The target is UPF0250 protein M301_2609 from Pseudomonadota.

Target sequence: MADIEPHTAPPLIDFPTDFPIKVMGNTESQFPETVILLIQTIVPTFNPENIESRISSSGKYTSLTCTVRVESQVQLDDIYRLISAHPLVKFAL

Starting antibody Fv, with heavy (HC) and light (LC) chains each numbered sequentially: VH: EVQLVQSGAEVKKPGESLKISCKGSGYSFSKNQIGWVRQMPGKGLEWMGYIIALIDVIRYSEKFKVQVTISADKSISTAYLQWSSLKASDTAMYYCARRETKKNPTTGYKVWGQGTLVTVSS VL: DIVMTQTPLSLSVTPGQPASISCRSSQSVVYSSGNILLHWYLQKPGQSPQLLIYEASKRASGVPDRFSGSGSGTDFTLKISRVEAEDVGVYYCMQMRTEPYTFGQGTKVEIK

This is the structural model for those sequences.
């Protein structure tokens, strides 16, 4: 088991790690570029070729899975905070 | 060749407001990180913060977070550094600098403005 | 905050002789990718800072090959193989791995 504490304790992540960040937004040309720039703000070494894109069956939404090499929990949290706050982002997982 | 052009030198009195500018030309201004760096007379360089206008990201060094406001106007490719009430201790040279994003995101601040000297005295 | 410490703070060099400047960080400035977010700047008298070396060892465009950088982790060195009159000024190391980004105190290089 990864965690030795009660089920309310957060899981331990061994850093550095390649972490899949899933970002959803409305399908539009600026959405992928915006997500790339948001990630690169915190992780300048992020390679945009590590993005897998999927479009919903209706064509209305785009989901980006961005595999990011993250160095710490603080960095990971910072990435999520920036991404989640942006108006083009509906949610991030 | 792309440059950052800063507004001219300022001589102010304590308590006055001030907004200095950093204008980029011939490039995609809003996608790049525009940072601000202070140099007090005879002292070293201090990073103050940055803006990335396209994505509405503004970040500050904690030291400067309540002392200045960083902003930008994308339509005229201009970043700003602003004080609501200047102090004599704000006397310094202020540089803007650009970190490129498209091919060299790890090269640091490569393009620098010429600096804006701000003098605050009675 | 990552503290950047430069030594020496002042250096007086006979023209044509080498110079060496040390920069030490209080924490690693290296990503696991191997990228080193440590840069060197020169500020010539009356001028804006200019990028000399990025990622510890890579020369910026237009920088003469007499400038070289080395190091990893927390210990970095800038070397000038033969100092020329145009090399006078203040040299700064800077880390951009972790906000707030921080500079060393600067090393003033003068000609004897």
């Amino acid at each position: 088991m990864a965690d030795i504490e009660p089920h309310t304790a957060p899981p331990l992540i061994d850093f550095p790690t390649d972490f899949p960040i899933k970002v959803m937004g409305n399908t539009e040309s600026q959405f992928p570029e915006t997500v790339i720039l948001l990630i690169q703000t915190i992780v300048p070494t992020f390679n945009p070729e590590n993005i897998e894109s999927r479009i919903s069956s209706s064509g209305k939404y785009t989901s980006l899975t961005c595999t990011v090499r993250v160095e710490s929990q603080v960095q990971l949290d910072d990435i999520y905070r920036l991404i989640s706050a942006h108006p083009l982002v509906k949610f991030a997982l | 060749e792309v440059q950052l052009v800063q507004s001219g030198a300022e001589v102010k009195k304590p308590g006055e407001s001030l907004k200095i500018s950093c204008k980029g030309s011939g490039y995609s201004f809003s996608k790049n990180q525009i940072g601000w760096v202070r140099q007090m007379p005879g002292k070293g360089l201090e990073w103050m913060g940055y803006i990335i206008a396209l994505i509405d990201v503004i970040r500050y060094s904690e030291k400067f977070k309540v002392q200045v406001t960083i902003s930008a106007d994308k339509s005229i490719s201009t970043a700003y550094l602003q004080w609501s009430s200047l102090k004599a201790s704000d006397t310094a040279m202020y540089y803007c600098a650009r970190r490129e994003t498209k091919k060299n995101p790890t090269t640091g601040y490569k393009v620098w403005g010429q600096g804006t000297l701000v003098t605050v005295s009675s | 905050d990552i503290v950047m410490t430069q030594t020496p703070l002042s250096l007086s060099v006979t023209p044509g002789q080498p110079a060496s400047i040390s920069c030490r960080s209080s924490q690693s400035v290296v990503y696991s990718s191997g990228n080193i977010l440590l840069h060197w700047y020169l500020q010539k008298p009356g001028q804006s800072p200019q990028l000399l070396i990025y990622e510890a060892s890579k020369r910026a465009s237009g920088v003469p090959d007499r400038f070289s950088g080395s190091g990893s982790g927390t210990d970095f060195t800038l070397k000038i193989s033969r100092v020329e009159a145009e090399d006078v000024g203040v040299y700064y190391c800077m880390q951009m791995r972790t906000e707030p980004y921080t500079f060393g105190q600067g090393t003033k290089v003068e000609i004897k």

All structures and outcomes here are computed, not measured by experiment.

## Mutant 1: LC S32H

LC Ser32, in CDR-L1, rests against target Pro16 and hydrogen-bonds to target Arg69 and Glu71. The S32H change seems to hurt predicted binding badly, so the starting design remains the incumbent, the best so far. The mutant cannot be placed reliably on the target; perhaps the ring is too large for this polar site.

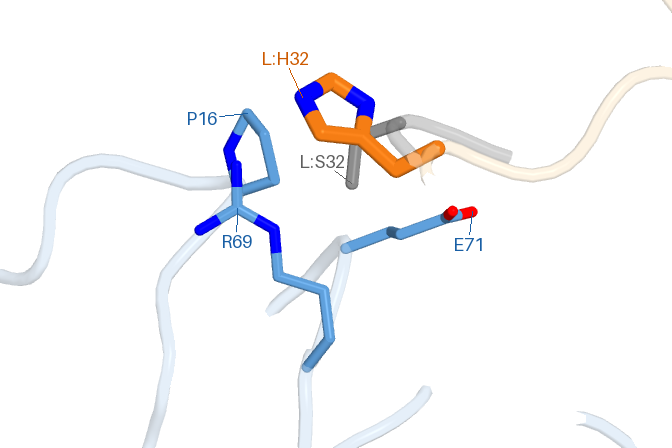
LC S32H beside target Pro16, Arg69 and Glu71, with the old side chain gray, the new one orange and target residues blue. The close-ups each come from a single predicted structure, whose polar contacts are dashed; the text counts only contacts that most of the models share.

## Mutant 2: LC V29L

LC Val29, also in CDR-L1, has no lasting contact with the target. Carrying V29L, the binder is about unchanged in predicted binding, and the incumbent stays. Leucine makes no steady contact either, which probably explains the indifference.

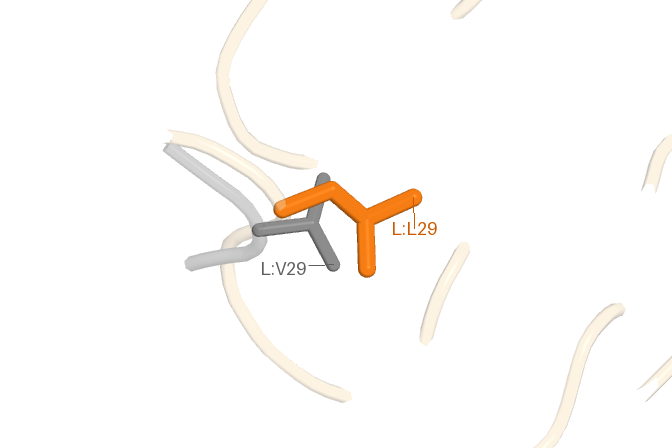
LC V29L, with no target residue near enough to draw.

## Mutant 3: HC K102L

HC Lys102 sits in CDR-H3 without any consistent hold on the target. What K102L does to predicted binding is improve it greatly, and this mutant becomes the incumbent.

Leu102 lies against Ile36 and Leu37 of a target helix and makes a backbone hydrogen bond to target Gln40. Elsewhere, HC Pro105 and LC Tyr31 gain contacts while CDR-H2 loses some. Leucine probably covers a hydrophobic patch that suits a charged side chain poorly.

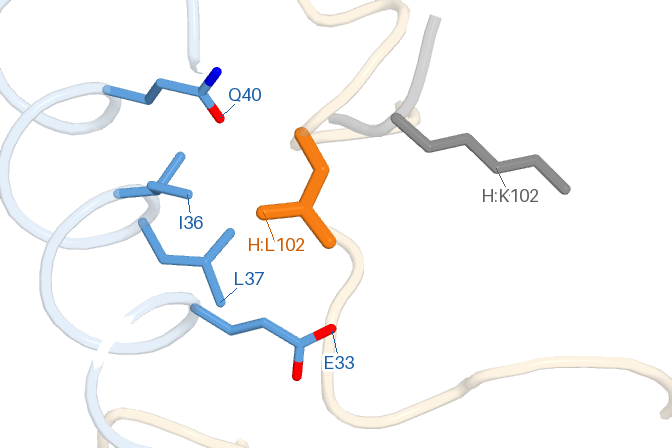
HC K102L with target Glu33, Ile36, Leu37 and Gln40.

## Mutant 4: HC I55L

HC Ile55, in CDR-H2, nestles against target Thr34, Leu37 and Leu38. Our calculations indicate that I55L strongly disfavors complex formation, so isoleucine stays. The new side chain keeps both target leucines but loses Thr34, and LC Tyr31 loses its hydrogen bond to target Gln75. Since the two residues are isomers, shape is the likely issue.

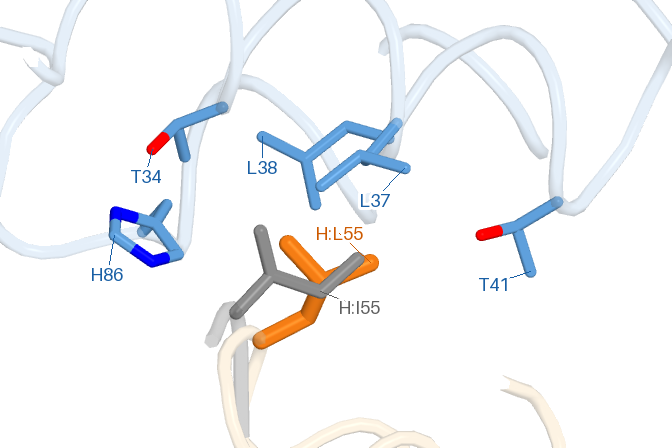
HC I55L with target Thr34, Leu37, Leu38, Thr41 and His86.

## Mutant 5: LC S32K

In the incumbent, LC Ser32 touches target Pro16 and bonds to target Glu71 through both backbone and side chain. The S32K change seems to weaken modelled binding severely and is dropped. Lysine keeps the Pro16 contact and backbone bond but forms no salt bridge with Glu71. A well-placed hydroxyl apparently matters more than an opposite charge.

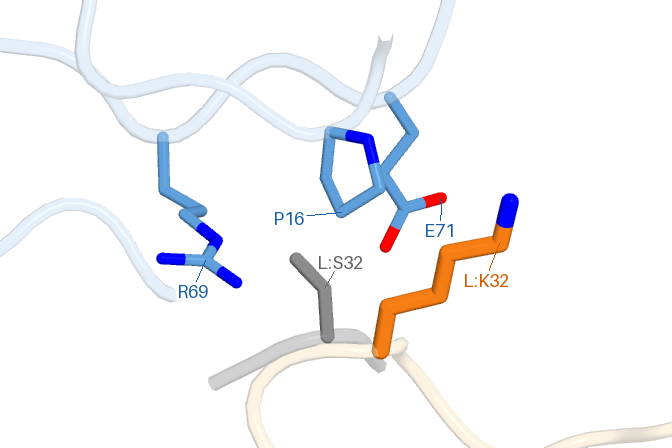
LC S32K with target Pro16, Arg69 and Glu71.

## Mutant 6: HC R59S with LC S32I/S33L

HC Arg59 grazes target Thr41 and Ile42, LC Ser32 holds target Pro16 and Glu71, and LC Ser33 brushes target Thr45. Carrying these edits, the binder is heavily impaired in predicted binding, and the incumbent stands. No dependable bound structure emerges. Losing Ser32 is a plausible cause, given the earlier single edits, but the other changes may contribute.

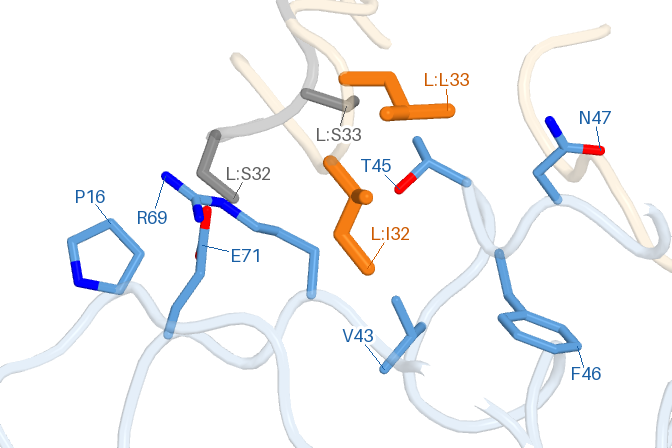
LC S32I/S33L laid onto the incumbent's pose, with target residues including Pro16, Thr45, Arg69 and Glu71.

## Mutant 7: HC I55T/L102R with LC S32E

HC Ile55 and Leu102 cover the target helix around Leu37, while LC Ser32 bonds to target Glu71. What this combination does to predicted binding is reduce it sharply, so it is discarded.

HC Arg102 forms a salt bridge with target Glu33, LC Glu32 forms one with target Arg69, and HC Thr55 retains isoleucine's partners. However, CDR-H3 loses contacts with target Leu37 and Thr45. The new charge pairs apparently cannot repay the lost packing.

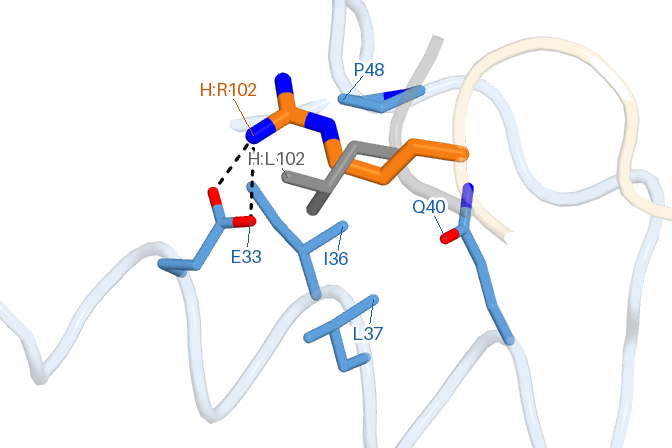
HC L102R with target Glu33, Ile36, Leu37, Gln40 and Pro48.

## Mutant 8: HC V57T/T106L with LC Y31L

HC Val57 skims the target, HC Thr106 leans on target Thr45, and LC Tyr31 contacts target Val43, Thr45 and Glu71 while hydrogen-bonding to Gln75. Our calculations indicate that these edits strongly disfavor complex formation, and none is kept. With no trustworthy model of the complex, contacts cannot assign the blame.

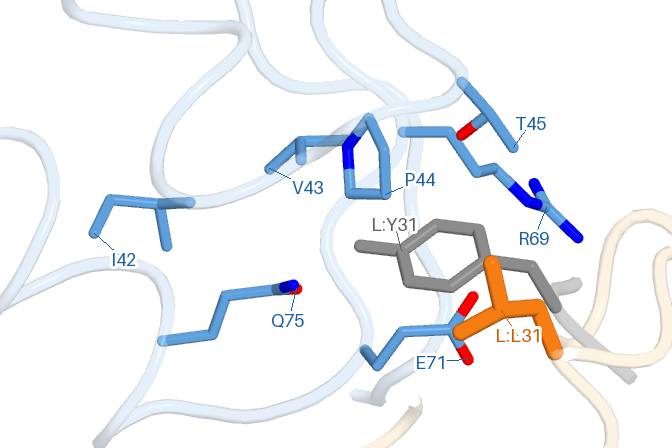
LC Y31L with target residues including Val43, Thr45, Glu71 and Gln75.

## Mutant 9: HC L102R

HC Leu102, which covers target Ile36 and Leu37, now changes alone. The L102R change seems to hurt predicted binding greatly, so leucine stays. Arginine still touches target Leu37 but loses Ile36 and the backbone bond to Gln40, and neighboring CDR-H3 contacts disappear. Like the original lysine, it is probably too polar for this patch.

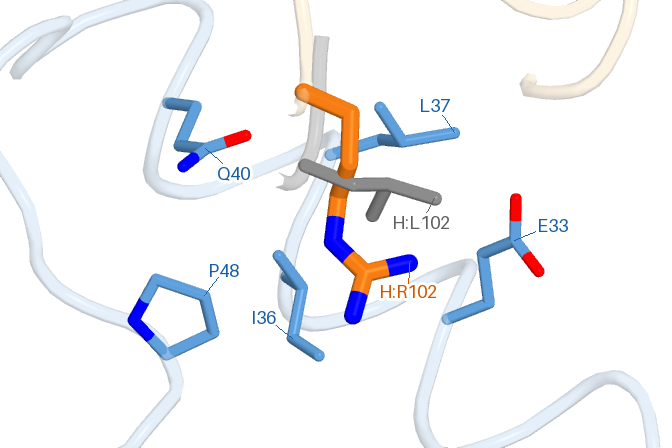
HC L102R as a single edit, with target Glu33, Ile36, Leu37, Gln40 and Pro48.

## Mutant 10: HC Q33P/T101L with LC S33D

HC Gln33, in CDR-H1, has no stable target partner; HC Thr101 touches target Leu37, and LC Ser33 just reaches target Thr45. Carrying these edits, the binder is improved in predicted binding and becomes the incumbent.

HC Leu101 contacts target Leu37 and Gln40. LC Asp33 hydrogen-bonds to target Thr45 and lies against Arg69, whose positive charge may suit it. HC Pro33 makes no steady contact. This mutant cannot separate their contributions.

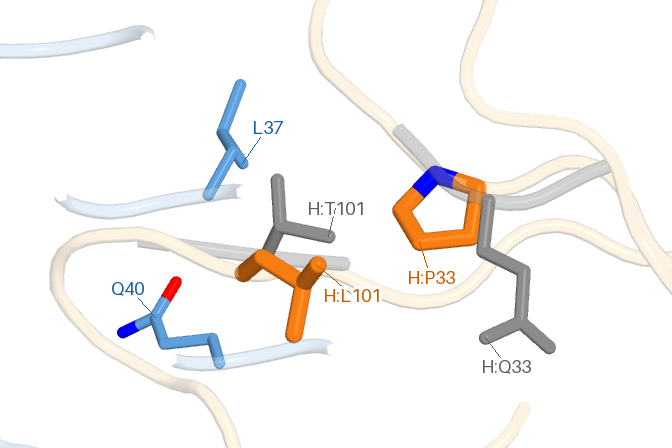
HC Q33P/T101L with target Leu37 and Gln40.

## Mutant 11: HC V57I

HC Val57, in CDR-H2, lightly touches target Leu38, Thr41 and Leu82. What V57I does to predicted binding is essentially nothing, and valine is retained. Isoleucine settles against target Leu38 and Leu82, while LC Asp33 loses contact with target Arg69. Extra local packing need not improve the whole interface.

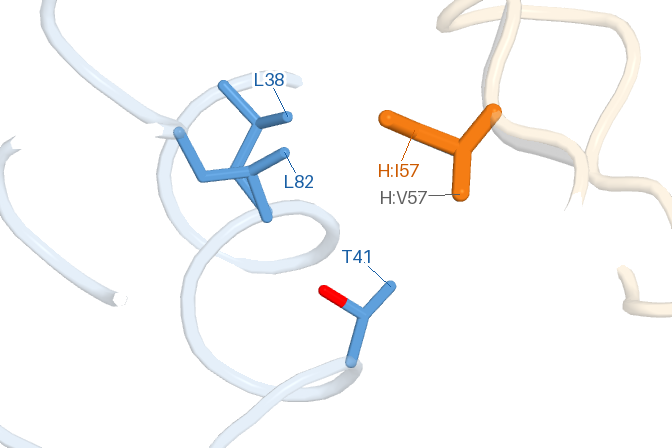
HC V57I with target Leu38, Thr41 and Leu82.

## Mutant 12: HC Y50T/P105H with LC S32Y

HC Tyr50 grazes target Thr41, HC Pro105 rests on target Thr45, and LC Ser32 hydrogen-bonds to target Arg69 and Glu71. Our calculations indicate that this set strongly disfavors complex formation, so the incumbent stays.

LC Tyr32 makes none of serine's hydrogen bonds, HC Thr50 and His105 make little or no contact, and HC Lys31 loses its salt bridge to target Glu33. Bulk at LC position 32 is again a suspect, though not an isolated one.

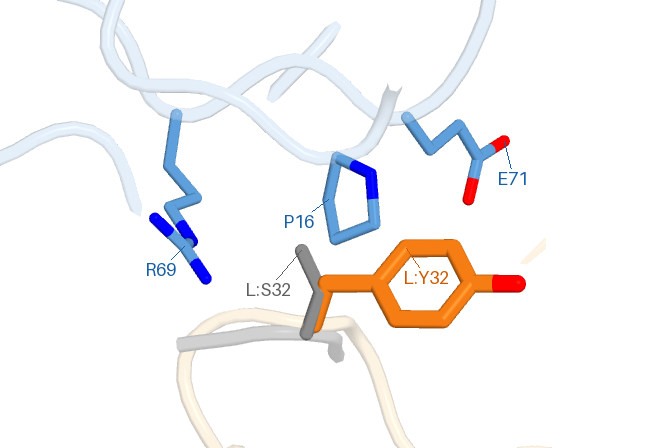
LC S32Y with target Pro16, Arg69 and Glu71.

## Mutant 13: HC K31N/V57T with LC Y31W

HC Lys31 pairs with target Glu33, and HC Val57 makes only glancing contacts. LC Tyr31 lies along target Val43 to Thr45 and hydrogen-bonds to Gln75 and the backbone of Arg69. The combined change seems to hurt predicted binding badly and is not kept.

HC Asn31 replaces the salt bridge with a hydrogen bond. LC Trp31 bonds to target Thr45 instead of tyrosine's partners, and HC Thr57 stays marginal. Either altered polar interaction could be costly.

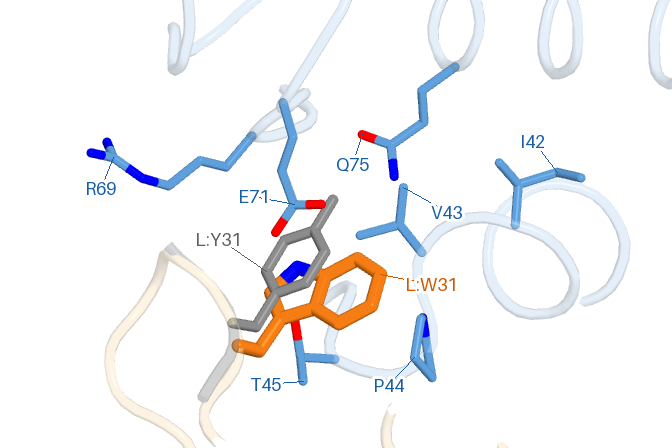
LC Y31W with target residues including Pro44, Thr45, Arg69 and Gln75.

## Mutant 14: HC I55V with LC Y31F/R97K

HC Ile55 sits on the target helix, LC Tyr31 bonds to target Arg69 and Gln75, and LC Arg97 pairs with target Glu71. Carrying these conservative edits, the binder is greatly impaired in predicted binding, and the incumbent stands.

HC Val55 and LC Lys97 keep the old partners. LC Phe31, lacking a hydroxyl, loses tyrosine's hydrogen bonds, and neighboring Ser32 also loses contacts. This points toward Y31F without isolating it.

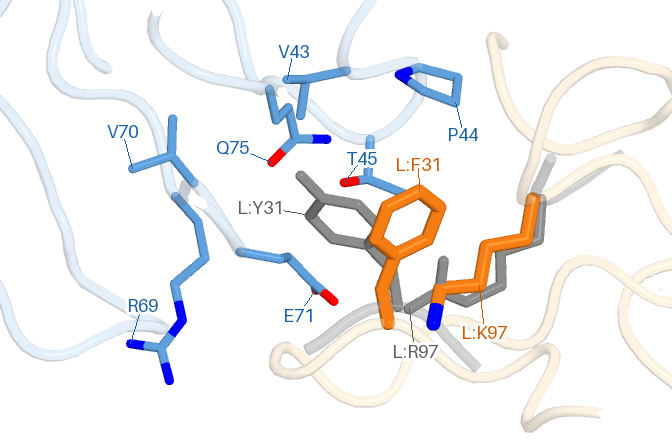
LC Y31F/R97K with target residues including Pro44, Arg69, Glu71 and Gln75.

## Mutant 15: HC P33Q

HC Pro33 has no lasting target contact, and this edit restores the starting glutamine. What P33Q does to predicted binding is improve it, giving a new incumbent.

Glutamine has no steady contact either, so the effect is presumably indirect, perhaps through loop shape. HC Leu54 now meets target Leu37, and HC Arg99 bonds to the backbone of target Pro44. The gain in mutant 10 therefore probably comes from HC T101L, LC S33D or both.

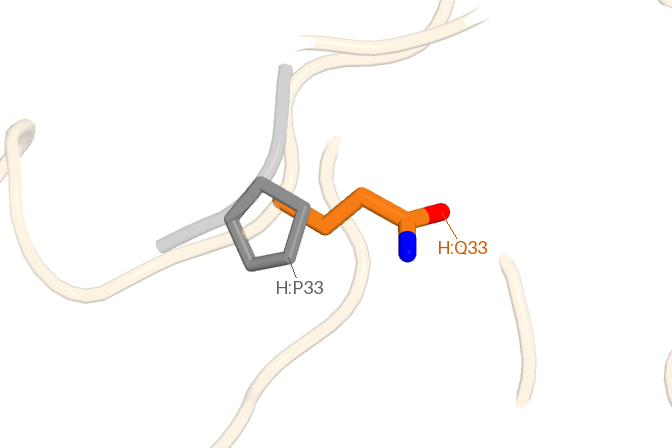
HC P33Q, with no target residue near enough to draw.

## Mutant 16: HC L101S/L102K with LC P100V

HC Leu101 and Leu102 both touch target Leu37, with Leu102 also reaching Glu33, Ile36 and Gln40; LC Pro100 has no regular target partner. Our calculations indicate that these edits strongly disfavor complex formation, and they are dropped. HC Ser101 and Lys102 only brush the target, and LC Val100 adds no contact. Lost hydrophobic packing is the likeliest reason.

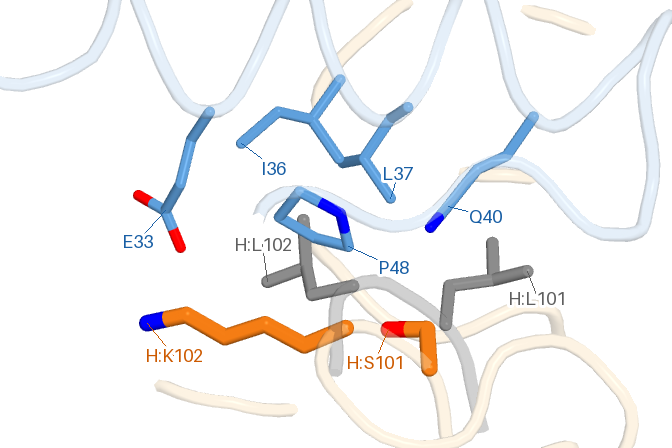
HC L101S/L102K with target Glu33, Ile36, Leu37, Gln40 and Pro48.

## Mutant 17: LC R97W

LC Arg97, in CDR-L3, forms a salt bridge with target Glu71. The R97W change seems to weaken predicted binding severely, so arginine stays. Tryptophan finds no steady partner, and HC Arg99 loses its bond to target Pro44. The missing positive charge probably explains much of the loss.

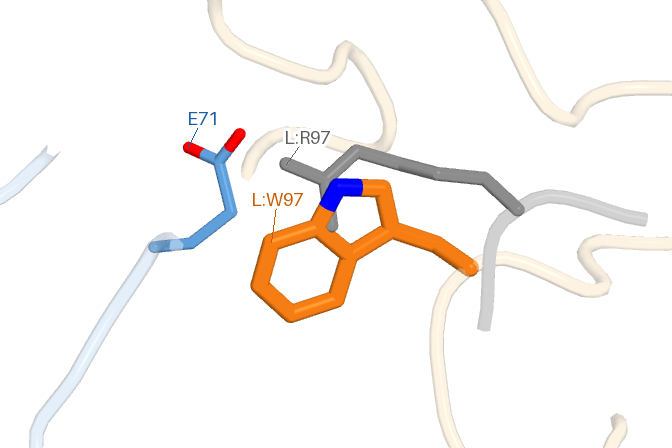
LC R97W with target Glu71.

## What the predictions favor

The best design overall is mutant 15. It carries HC T101L/K102L and LC S33D and is predicted to bind far better than the start.

Final sequence: VH: EVQLVQSGAEVKKPGESLKISCKGSGYSFSKNQIGWVRQMPGKGLEWMGYIIALIDVIRYSEKFKVQVTISADKSISTAYLQWSSLKASDTAMYYCARRELLKNPTTGYKVWGQGTLVTVSS VL: DIVMTQTPLSLSVTPGQPASISCRSSQSVVYSDGNILLHWYLQKPGQSPQLLIYEASKRASGVPDRFSGSGSGTDFTLKISRVEAEDVGVYYCMQMRTEPYTFGQGTKVEIK

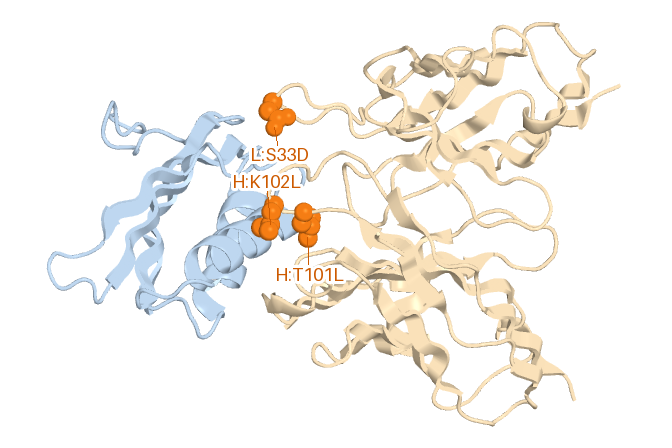
The final complex, with the target pale blue, the binder pale orange and side chains that differ from the start as orange spheres.

Against the target helix around Leu37, the predictions favor hydrophobic side chains of particular shapes: leucine at HC 102, isoleucine at HC 55 and, less certainly, leucine at HC 101. HC Lys31 supplies a positive charge beside target Glu33.

Around target Thr45, Arg69, Glu71 and Gln75, they favor precisely placed polar groups: a small serine at LC 32 and a positive arginine at LC 97. Tyrosine at LC 31 and aspartate at LC 33 also fit, though their evidence comes only from combined edits.

The predictions argue against lysine or arginine at HC 102, leucine at HC 55, proline at HC 33, larger residues at LC 32 and tryptophan at LC 97. They also caution against giving up well-fitted packing or hydrogen bonds for new salt bridges.